A serine in a proline-rich loop marked one side of the binding site on the target, a GyrI-like small molecule binding domain-containing protein from Pseudonocardia. The binder was a nanobody of 126 residues. All structures and binding outcomes described here were computed, and none was measured.

Target sequence: MTTSTSVPDVIDIPARDVLTVDGAGAPESPEFGTAIQALYAVRAALGDLTDVPLEGTYTQGGDPAAFDLDAPQGWQWRLAVPAPAGATEDAVAAAAAPFGVAVRLRHVPAQRVARLLHHGPYSAERPALEALRRFVAAQGRTPAEGHTEVYLTDPSTVPPEELRTWLQLSLDDDRGSAADAPARRRA

Starting nanobody, numbered sequentially along the chain: EVQLLESGGGEVQPGGSLRLSCAASGFTFVLYAMSWYRQAPGKQREWVSTISLTLKTHYAESVKGRFTISRDNAKNTLYLQMSSLRAEDTAVYYCAAARGFYGGVDIDDESSYDYWGQGTLVTVKP

Modelled complex:
Amino acid sequence: MTTSTSVPDVIDIPARDVLTVDGAGAPESPEFGTAIQALYAVRAALGDLTDVPLEGTYTQGGDPAAFDLDAPQGWQWRLAVPAPAGATEDAVAAAAAPFGVAVRLRHVPAQRVARLLHHGPYSAERPALEALRRFVAAQGRTPAEGHTEVYLTDPSTVPPEELRTWLQLSLDDDRGSAADAPARRRA
Amino acid sequence: EVQLLESGGGEVQPGGSLRLSCAASGFTFVLYAMSWYRQAPGKQREWVSTISLTLKTHYAESVKGRFTISRDNAKNTLYLQMSSLRAEDTAVYYCAAARGFYGGVDIDDESSYDYWGQGTLVTVKP
């Protein structure tokens, strides 16, 4: 069975609890690396050694179609991992203290996303992200700001040609309820 | 200047223990996967153990259960705790660093590693 599944699709992700660290700047910064280490160390300190994917959500504070993959110094990012069962804000804060980063426990509501599986090095993601954005536009939808990467493979132990990453764009749109407003329809 | 400097090698009796250290400088340590390799006399260098930037550890079958890899990001230092040492563990042990998040790492392929130390000799008496 081949693994060439570069066709975009739409899925619903259930509500979930996550641990997050927010930051800014290029992923080669020490801040980014420290955030990753803190997230996994907090999980371990709370007794959860399950191998879970890292998620990164990246924004530039503008039109998602204009997001510049080549200008990471201007990015804002949220890194996330699943929260251990029974985690509390106090326990998370205590476990994170040695790292000097603000690890937050957050509830993420159910989401609808468009996604595309990228196979290979992260440096080669541009065609896949562009294809995903075209897919969303062809559906007449406007994605929420930012894109999310779900790192299905551990980049520290998986060869570049075997990396697999979901590229995701949120499709949530709260404008649907305005469709029955008569005055707005004449525009 | 990038430096990886191993220490802690020496001579030990079979069944003994040693702790190796690798002091790193000149790069952003927390962004790198860190590995130990070893080279026995007359043999090719072989992978021993890796600790990822997500703190996951991996071991060659020949050392699993006897060796423990760890890292201290505040001190930019990699460790290898070796116990139950055997004559076949005699080798020069090398510290190696690979930029894991952006490049992907084949931990068993030396070309994945950007930086190497000079090695520290471990001798287990026959």

That serine, target S156, lay against binder A33, L53 and V105, one from each binding loop (CDR1, CDR2 and CDR3). CDR1 and CDR2 also met a helical stretch of the target bearing G33, Q37 and Y40. Each variant was made from the template, meaning the best design so far.

## Variant 1: G104->F

The G104->F variant was expected to bind far more weakly than the template. In CDR3, G104 had grazed target P155, V158, P159, P160 and L163, but with phenylalanine the binder could not be placed reliably. There was probably no room for a ring so close to this loop.

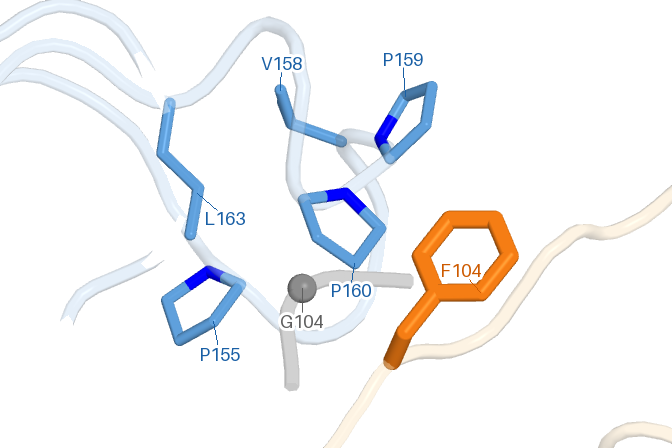
G104->F near target P155, V158, P159, P160 and L163, with the old residue gray, the new one orange and the target blue. Dashes in these pictures mark polar contacts in a single prediction; the text follows the consensus of the predictions, so the two can differ.

## Variant 2: S52->G + Y102->F + G104->P

The prediction for S52->G + Y102->F + G104->P was that binding fell sharply. Binder Y102 had rested on target P27, while S52 and G104 made only glancing contacts. No convincing complex emerged. Proline may have distorted CDR3, but its effect could not be separated from the loss of two hydroxyl groups.

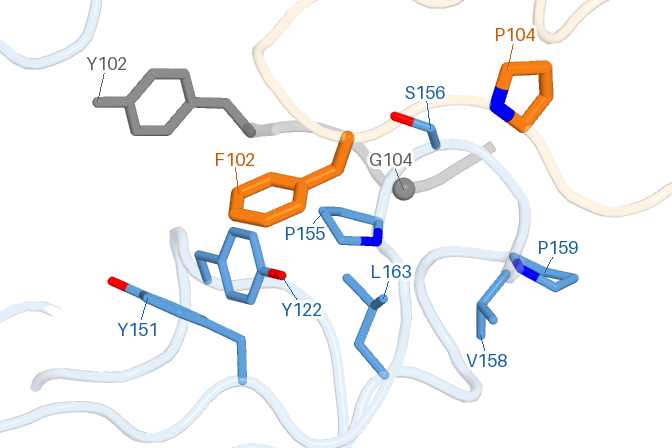
Y102->F and G104->P, overlaid on the template's pose, near target Y122, Y151, P155 and V158.

## Variant 3: G103->A + D106->T

Introduced into CDR3, G103->A + D106->T gave a lower predicted affinity. Alanine, like the glycine before it, only brushed target P160, and threonine lost the packing that D106 had made against target P159. Either that loss or reduced backbone freedom could have been responsible.

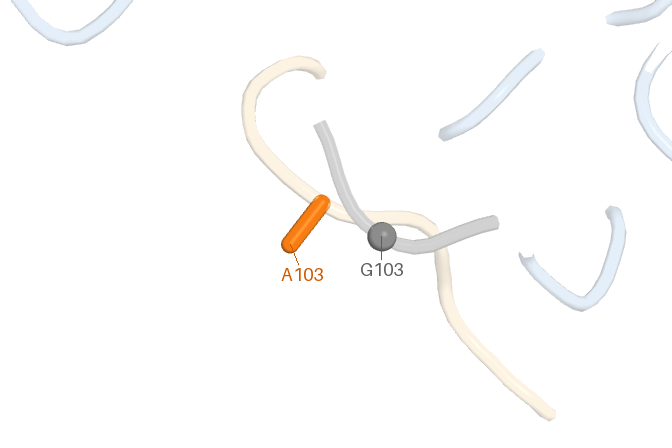
G103->A, with no target residue close enough to be drawn.

## Variant 4: L53->Y + D106->E

In the model, L53->Y + D106->E looked like a far worse binder than the template. The backbone of binder L53 had hydrogen-bonded to target Q37 and S156, and D106 had lain against target P159. The variant had no dependable binding mode, perhaps because one or both larger side chains displaced these contacts.

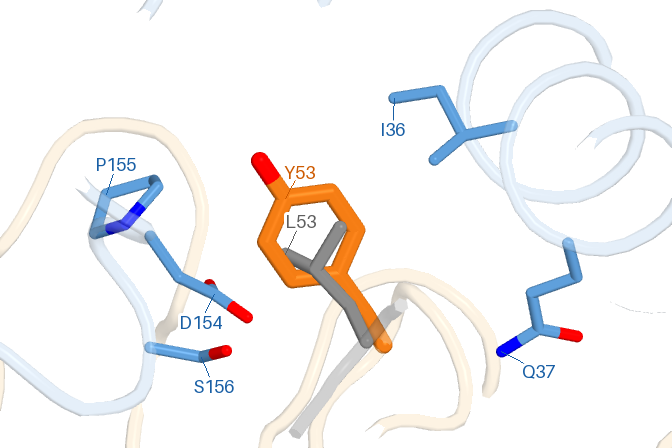
L53->Y near target I36, Q37, D154, P155 and S156.

## Variant 5: L55->K

Introducing L55->K into CDR2 greatly lowered the predicted affinity. Leucine had packed against target Q37 and A41, whereas lysine left the binder's position uncertain. A charged side chain was probably a poor match for this uncharged patch of helix.

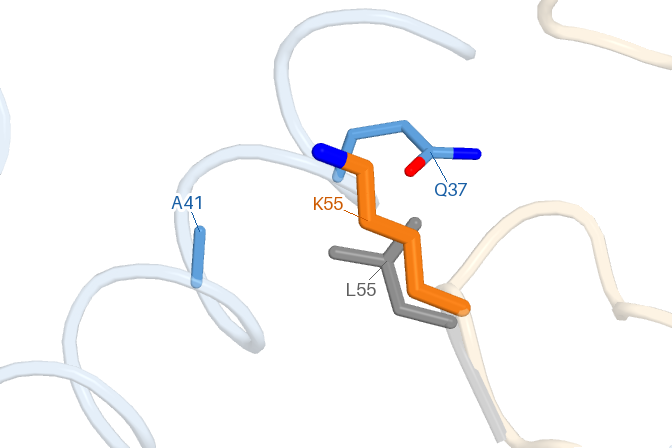
L55->K, overlaid on the template's pose, beside target Q37 and A41.

## Variant 6: T28->M

For T28->M, binding was expected to be much weaker than the template's. The short CDR1 threonine had sat against target P30, and no reliable complex was found with the longer, more flexible methionine. That contact alone did not explain so large a loss.

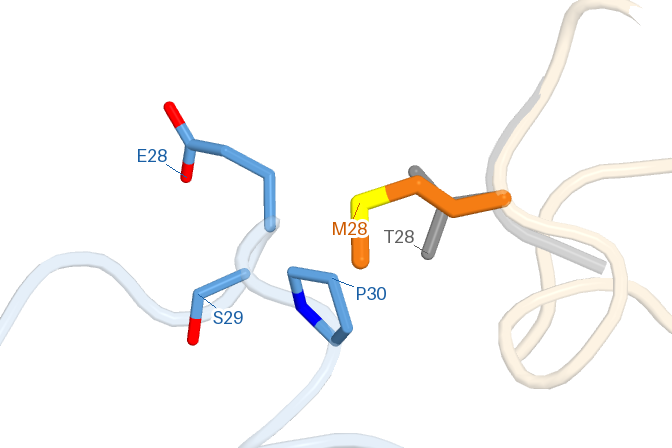
T28->M, overlaid on the template's pose, beside target E28, S29 and P30.

## Variant 7: S52->R

The computed call for S52->R was a steep drop in binding. Binder S52 had lightly touched target Q37, D154, S156 and T157. Arginine could in principle have paired with the aspartate, yet the variant found no clear pose, suggesting that its bulk outweighed any attraction.

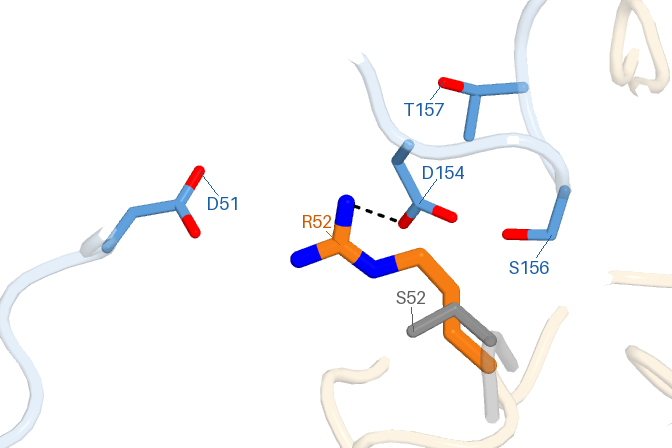
S52->R near target D51, D154, S156 and T157.

## Variant 8: V30->G + T54->G + I107->Y

Together, V30->G + T54->G + I107->Y gave a severely compromised affinity in the model. The original residues had packed against target G33, Y40 and T157, respectively. The glycines removed packing surface while tyrosine added bulk, and with no trustworthy structure the loss could not be assigned to any one mutation.

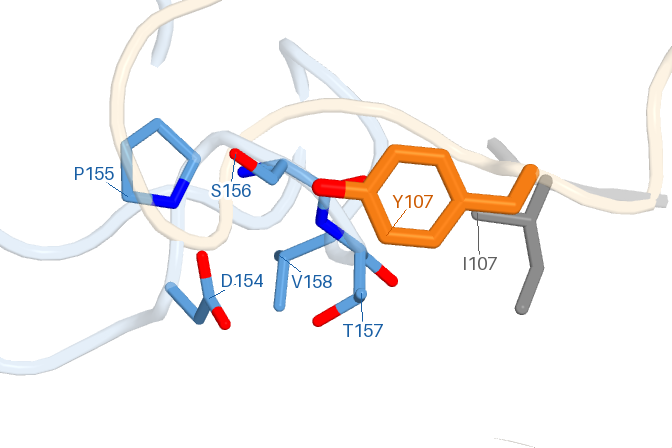
I107->Y, overlaid on the template's pose, along target D154 to V158.

## Variant 9: T54->L + K56->E + F101->R

The T54->L + K56->E + F101->R variant looked, by prediction, like a much poorer binder. Binder T54 had contacted target Y40, K56 had formed a salt bridge with target D51, and F101 had nestled against target F32 and Y151. No credible pose remained. Placing an acid beside an acid, or a charge against aromatic rings, could each have contributed.

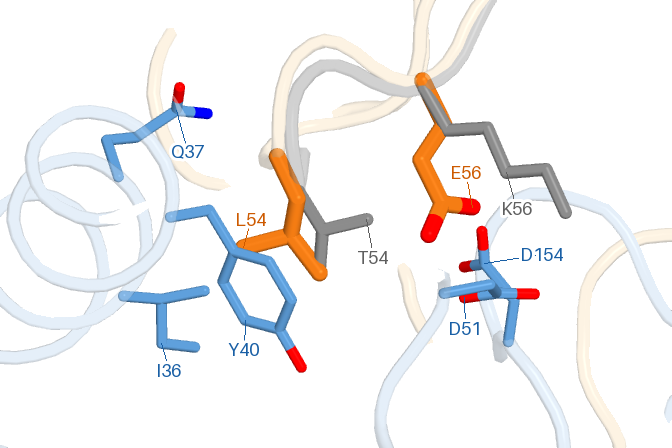
T54->L and K56->E, overlaid on the template's pose, near target I36, Y40, D51 and D154.

## Variant 10: G100->A

Introducing G100->A into CDR3 raised the predicted affinity. Glycine had only skimmed target P155 and S156, whereas alanine packed against both. Its methyl group apparently filled a small gap beside the loop, and this variant became the template.

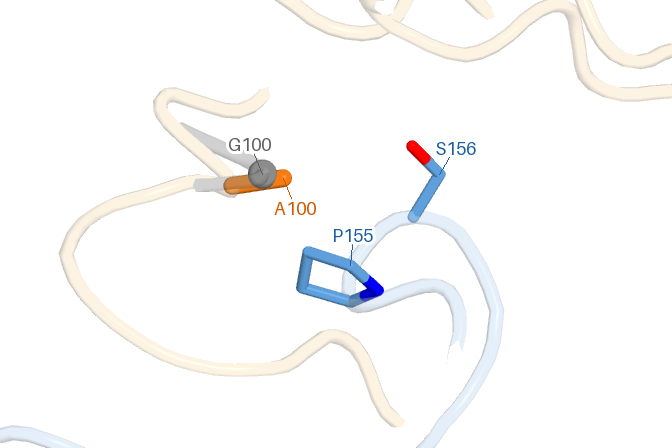
G100->A beside target P155 and S156.

## Variant 11: L53->N

With L53->N, binding was expected to be far weaker than the template's. Binder L53 now made only light contact with target I36, Q37 and S156, yet the asparagine variant could not be positioned with confidence. Leucine may have shaped CDR2 or sheltered nonpolar surface, but the contacts did not settle the question.

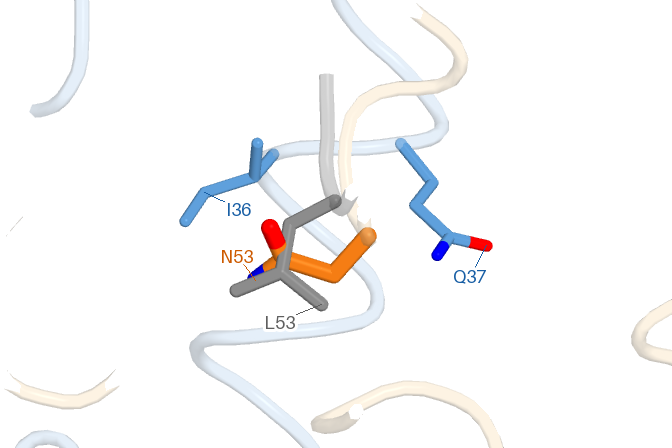
L53->N, overlaid on the template's pose, beside target I36 and Q37.

## Variant 12: T54->F + K56->R

The prediction for T54->F + K56->R was that binding went up. Threonine had packed against target I36 and Y40, and phenylalanine kept both while reaching target L54, D154 and P155. Arginine preserved the salt bridge to target D51 and added a hydrogen bond to the backbone of target V52.

Elsewhere, binder F101 gained packing on target I36 and P155 but left P27. Binder A100 lost its packing on target P155, and Y102 lost a hydrogen bond to target E28. The broad ring and arginine's extra hydrogen-bond donors were both plausible sources of the gain, and both mutations were carried forward.

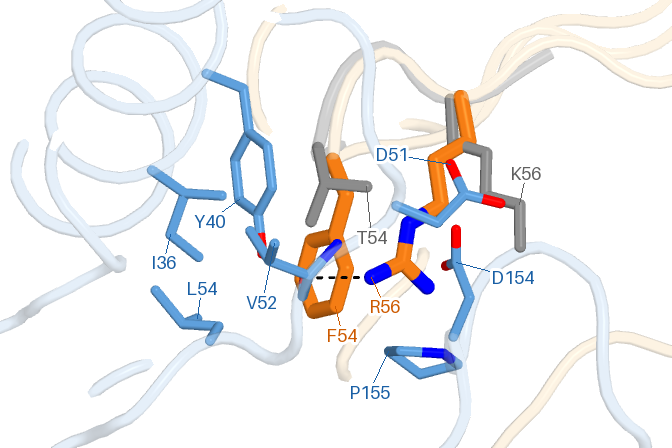
T54->F and K56->R among target I36, Y40, D51, V52, L54, D154 and P155.

## Variant 13: A33->Y + A100->V + I107->Q

Introduced into the binder, A33->Y + A100->V + I107->Q gave a reduced computed affinity. Tyrosine kept target S156 and added P155, but valine lost the packing on S156 and glutamine lost that on target T157. Binder T50 and R56 gained contacts, while L53 lost its backbone hydrogen bond to target S156 and F101 drew away from target I36 and P155. The added bulk may have shifted the binder along the loop.

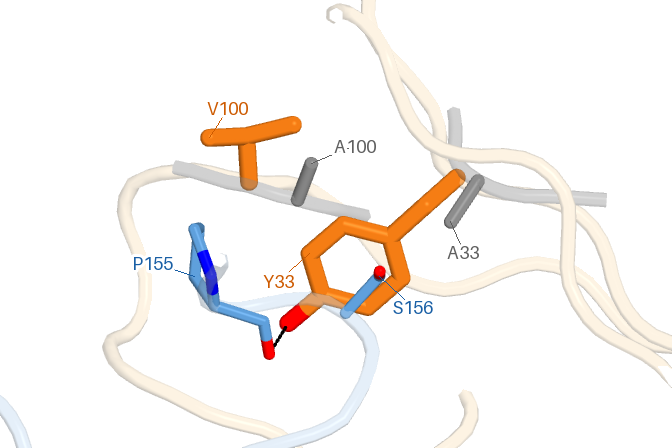
A33->Y and A100->V beside target P155 and S156.

## Variant 14: L31->N + A100->G + D114->E

The L31->N + A100->G + D114->E variant looked like a better binder than the template in the model. In CDR1, leucine had leaned on target E28 and S29, whereas asparagine hydrogen-bonded to the backbone of E28, S29 and G33. Restoring glycine at binder position 100 gave up the packing on target S156, and position 114 had no lasting target contact before or after.

The new hydrogen bonds were the likeliest explanation, although no variant isolated them. All three mutations entered the template, so the earlier alanine was dropped.

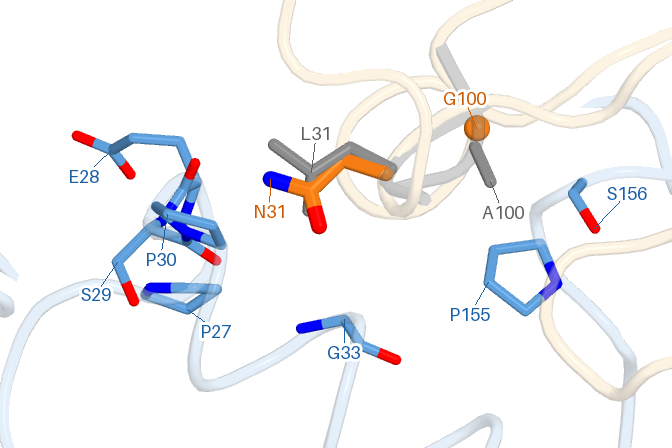
L31->N and A100->G with target E28, S29, G33, P155 and S156.

## Variant 15: L55->V

Introducing L55->V lowered the modelled affinity. Leucine had spanned target Q37, Y40 and A41, but the shorter valine packed only against Q37. A new salt bridge from binder R56 to target D154 evidently did not compensate. Taken with the lysine variant, this suggested that position 55 needed both reach and a nonpolar tip.

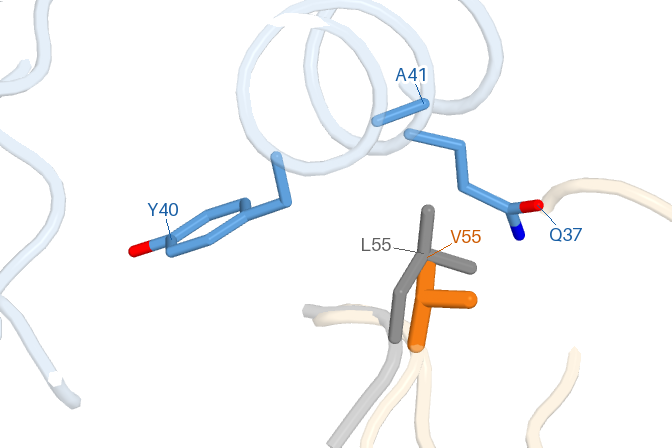
L55->V beside target Q37, Y40 and A41.

## Variant 16: F54->W

For F54->W, binding was expected to be on par with the template's. Tryptophan retained target Y40, L54, D154 and P155 and added P53, Y151 and T153, but gave up I36. The site seemed to accept either aromatic ring without rewarding the larger one, and the template kept phenylalanine.

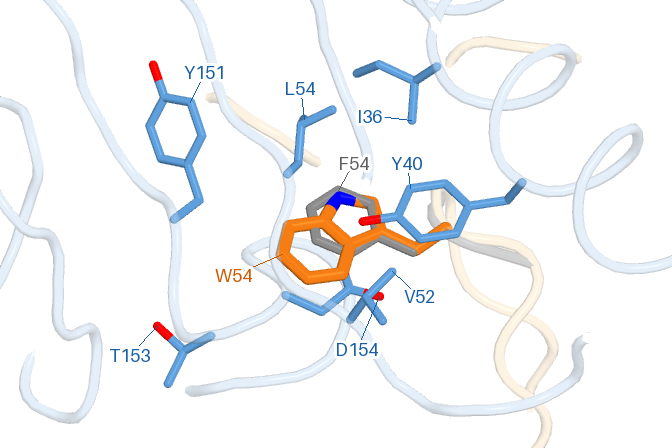
F54->W among target I36, Y40, L54, Y151, T153 and D154.

## Variant 17: N31->L + F54->I

The computed call for N31->L + F54->I was a large fall in binding. Leucine could not supply asparagine's hydrogen bonds to the target backbone, and isoleucine no longer packed against target L54 or P155. Binder F101 also lost target Y122, Y151 and P155, although L53 regained a backbone hydrogen bond to target Q37. The result was consistent with roles for both the amide and the ring, without showing which mattered more.

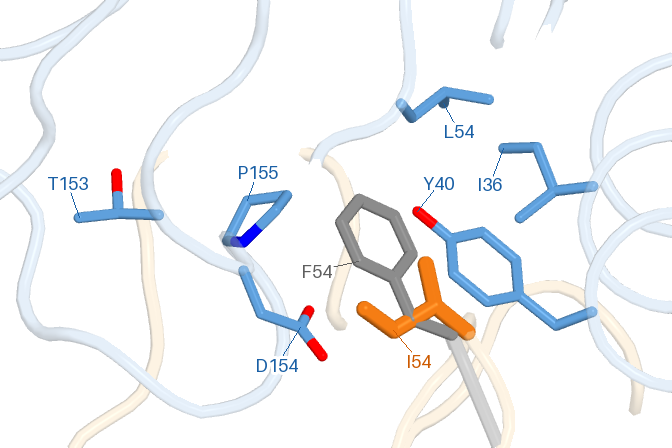
F54->I among target I36, Y40, L54, T153, D154 and P155.

## The final design and the target's preferences

The best design was variant 14, which carried L31->N + T54->F + K56->R + D114->E relative to the starting nanobody and was predicted to bind far better.

Final sequence: EVQLLESGGGEVQPGGSLRLSCAASGFTFVNYAMSWYRQAPGKQREWVSTISLFLRTHYAESVKGRFTISRDNAKNTLYLQMSSLRAEDTAVYYCAAARGFYGGVDIDDESSYEYWGQGTLVTVKP

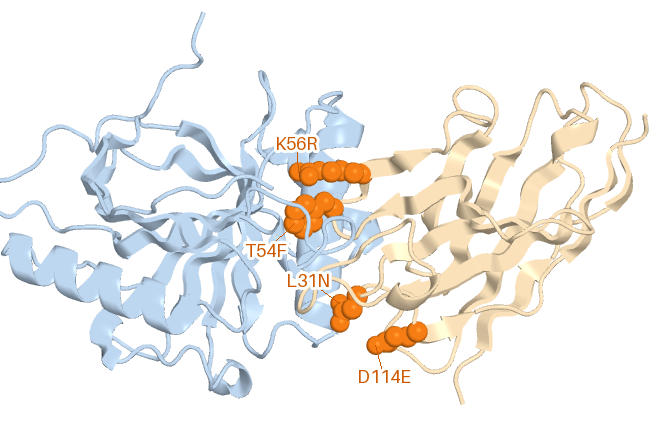
The final complex, with the target pale blue, the binder pale orange and the side chains that differ from the start as orange spheres.

The predictions favored a binder with two aromatic anchors: phenylalanine or tryptophan at position 54, between target Y40 and P155, and F101 against target F32, Y122 and Y151. Around these they favored asparagine at 31 to bond with the target backbone, leucine at 55 to cover the helix, and a positive side chain at 56, arginine in the best design, to pair with target D51. Along the target's proline-rich loop, binder V105 supplied backbone hydrogen bonds, with D106 and I107 packing beside it.

The predictions also favored keeping binder T28 and L53, along with small residues facing that loop: serine at 52, glycine or alanine at 100, and glycine at 104. The changes to avoid were bulk at 52 or 104, methionine at 28, asparagine at 53, and a charged or shorter side chain at 55. An acid at 56 and a charge at 101 also appeared unfavorable, though they were tried only in combination.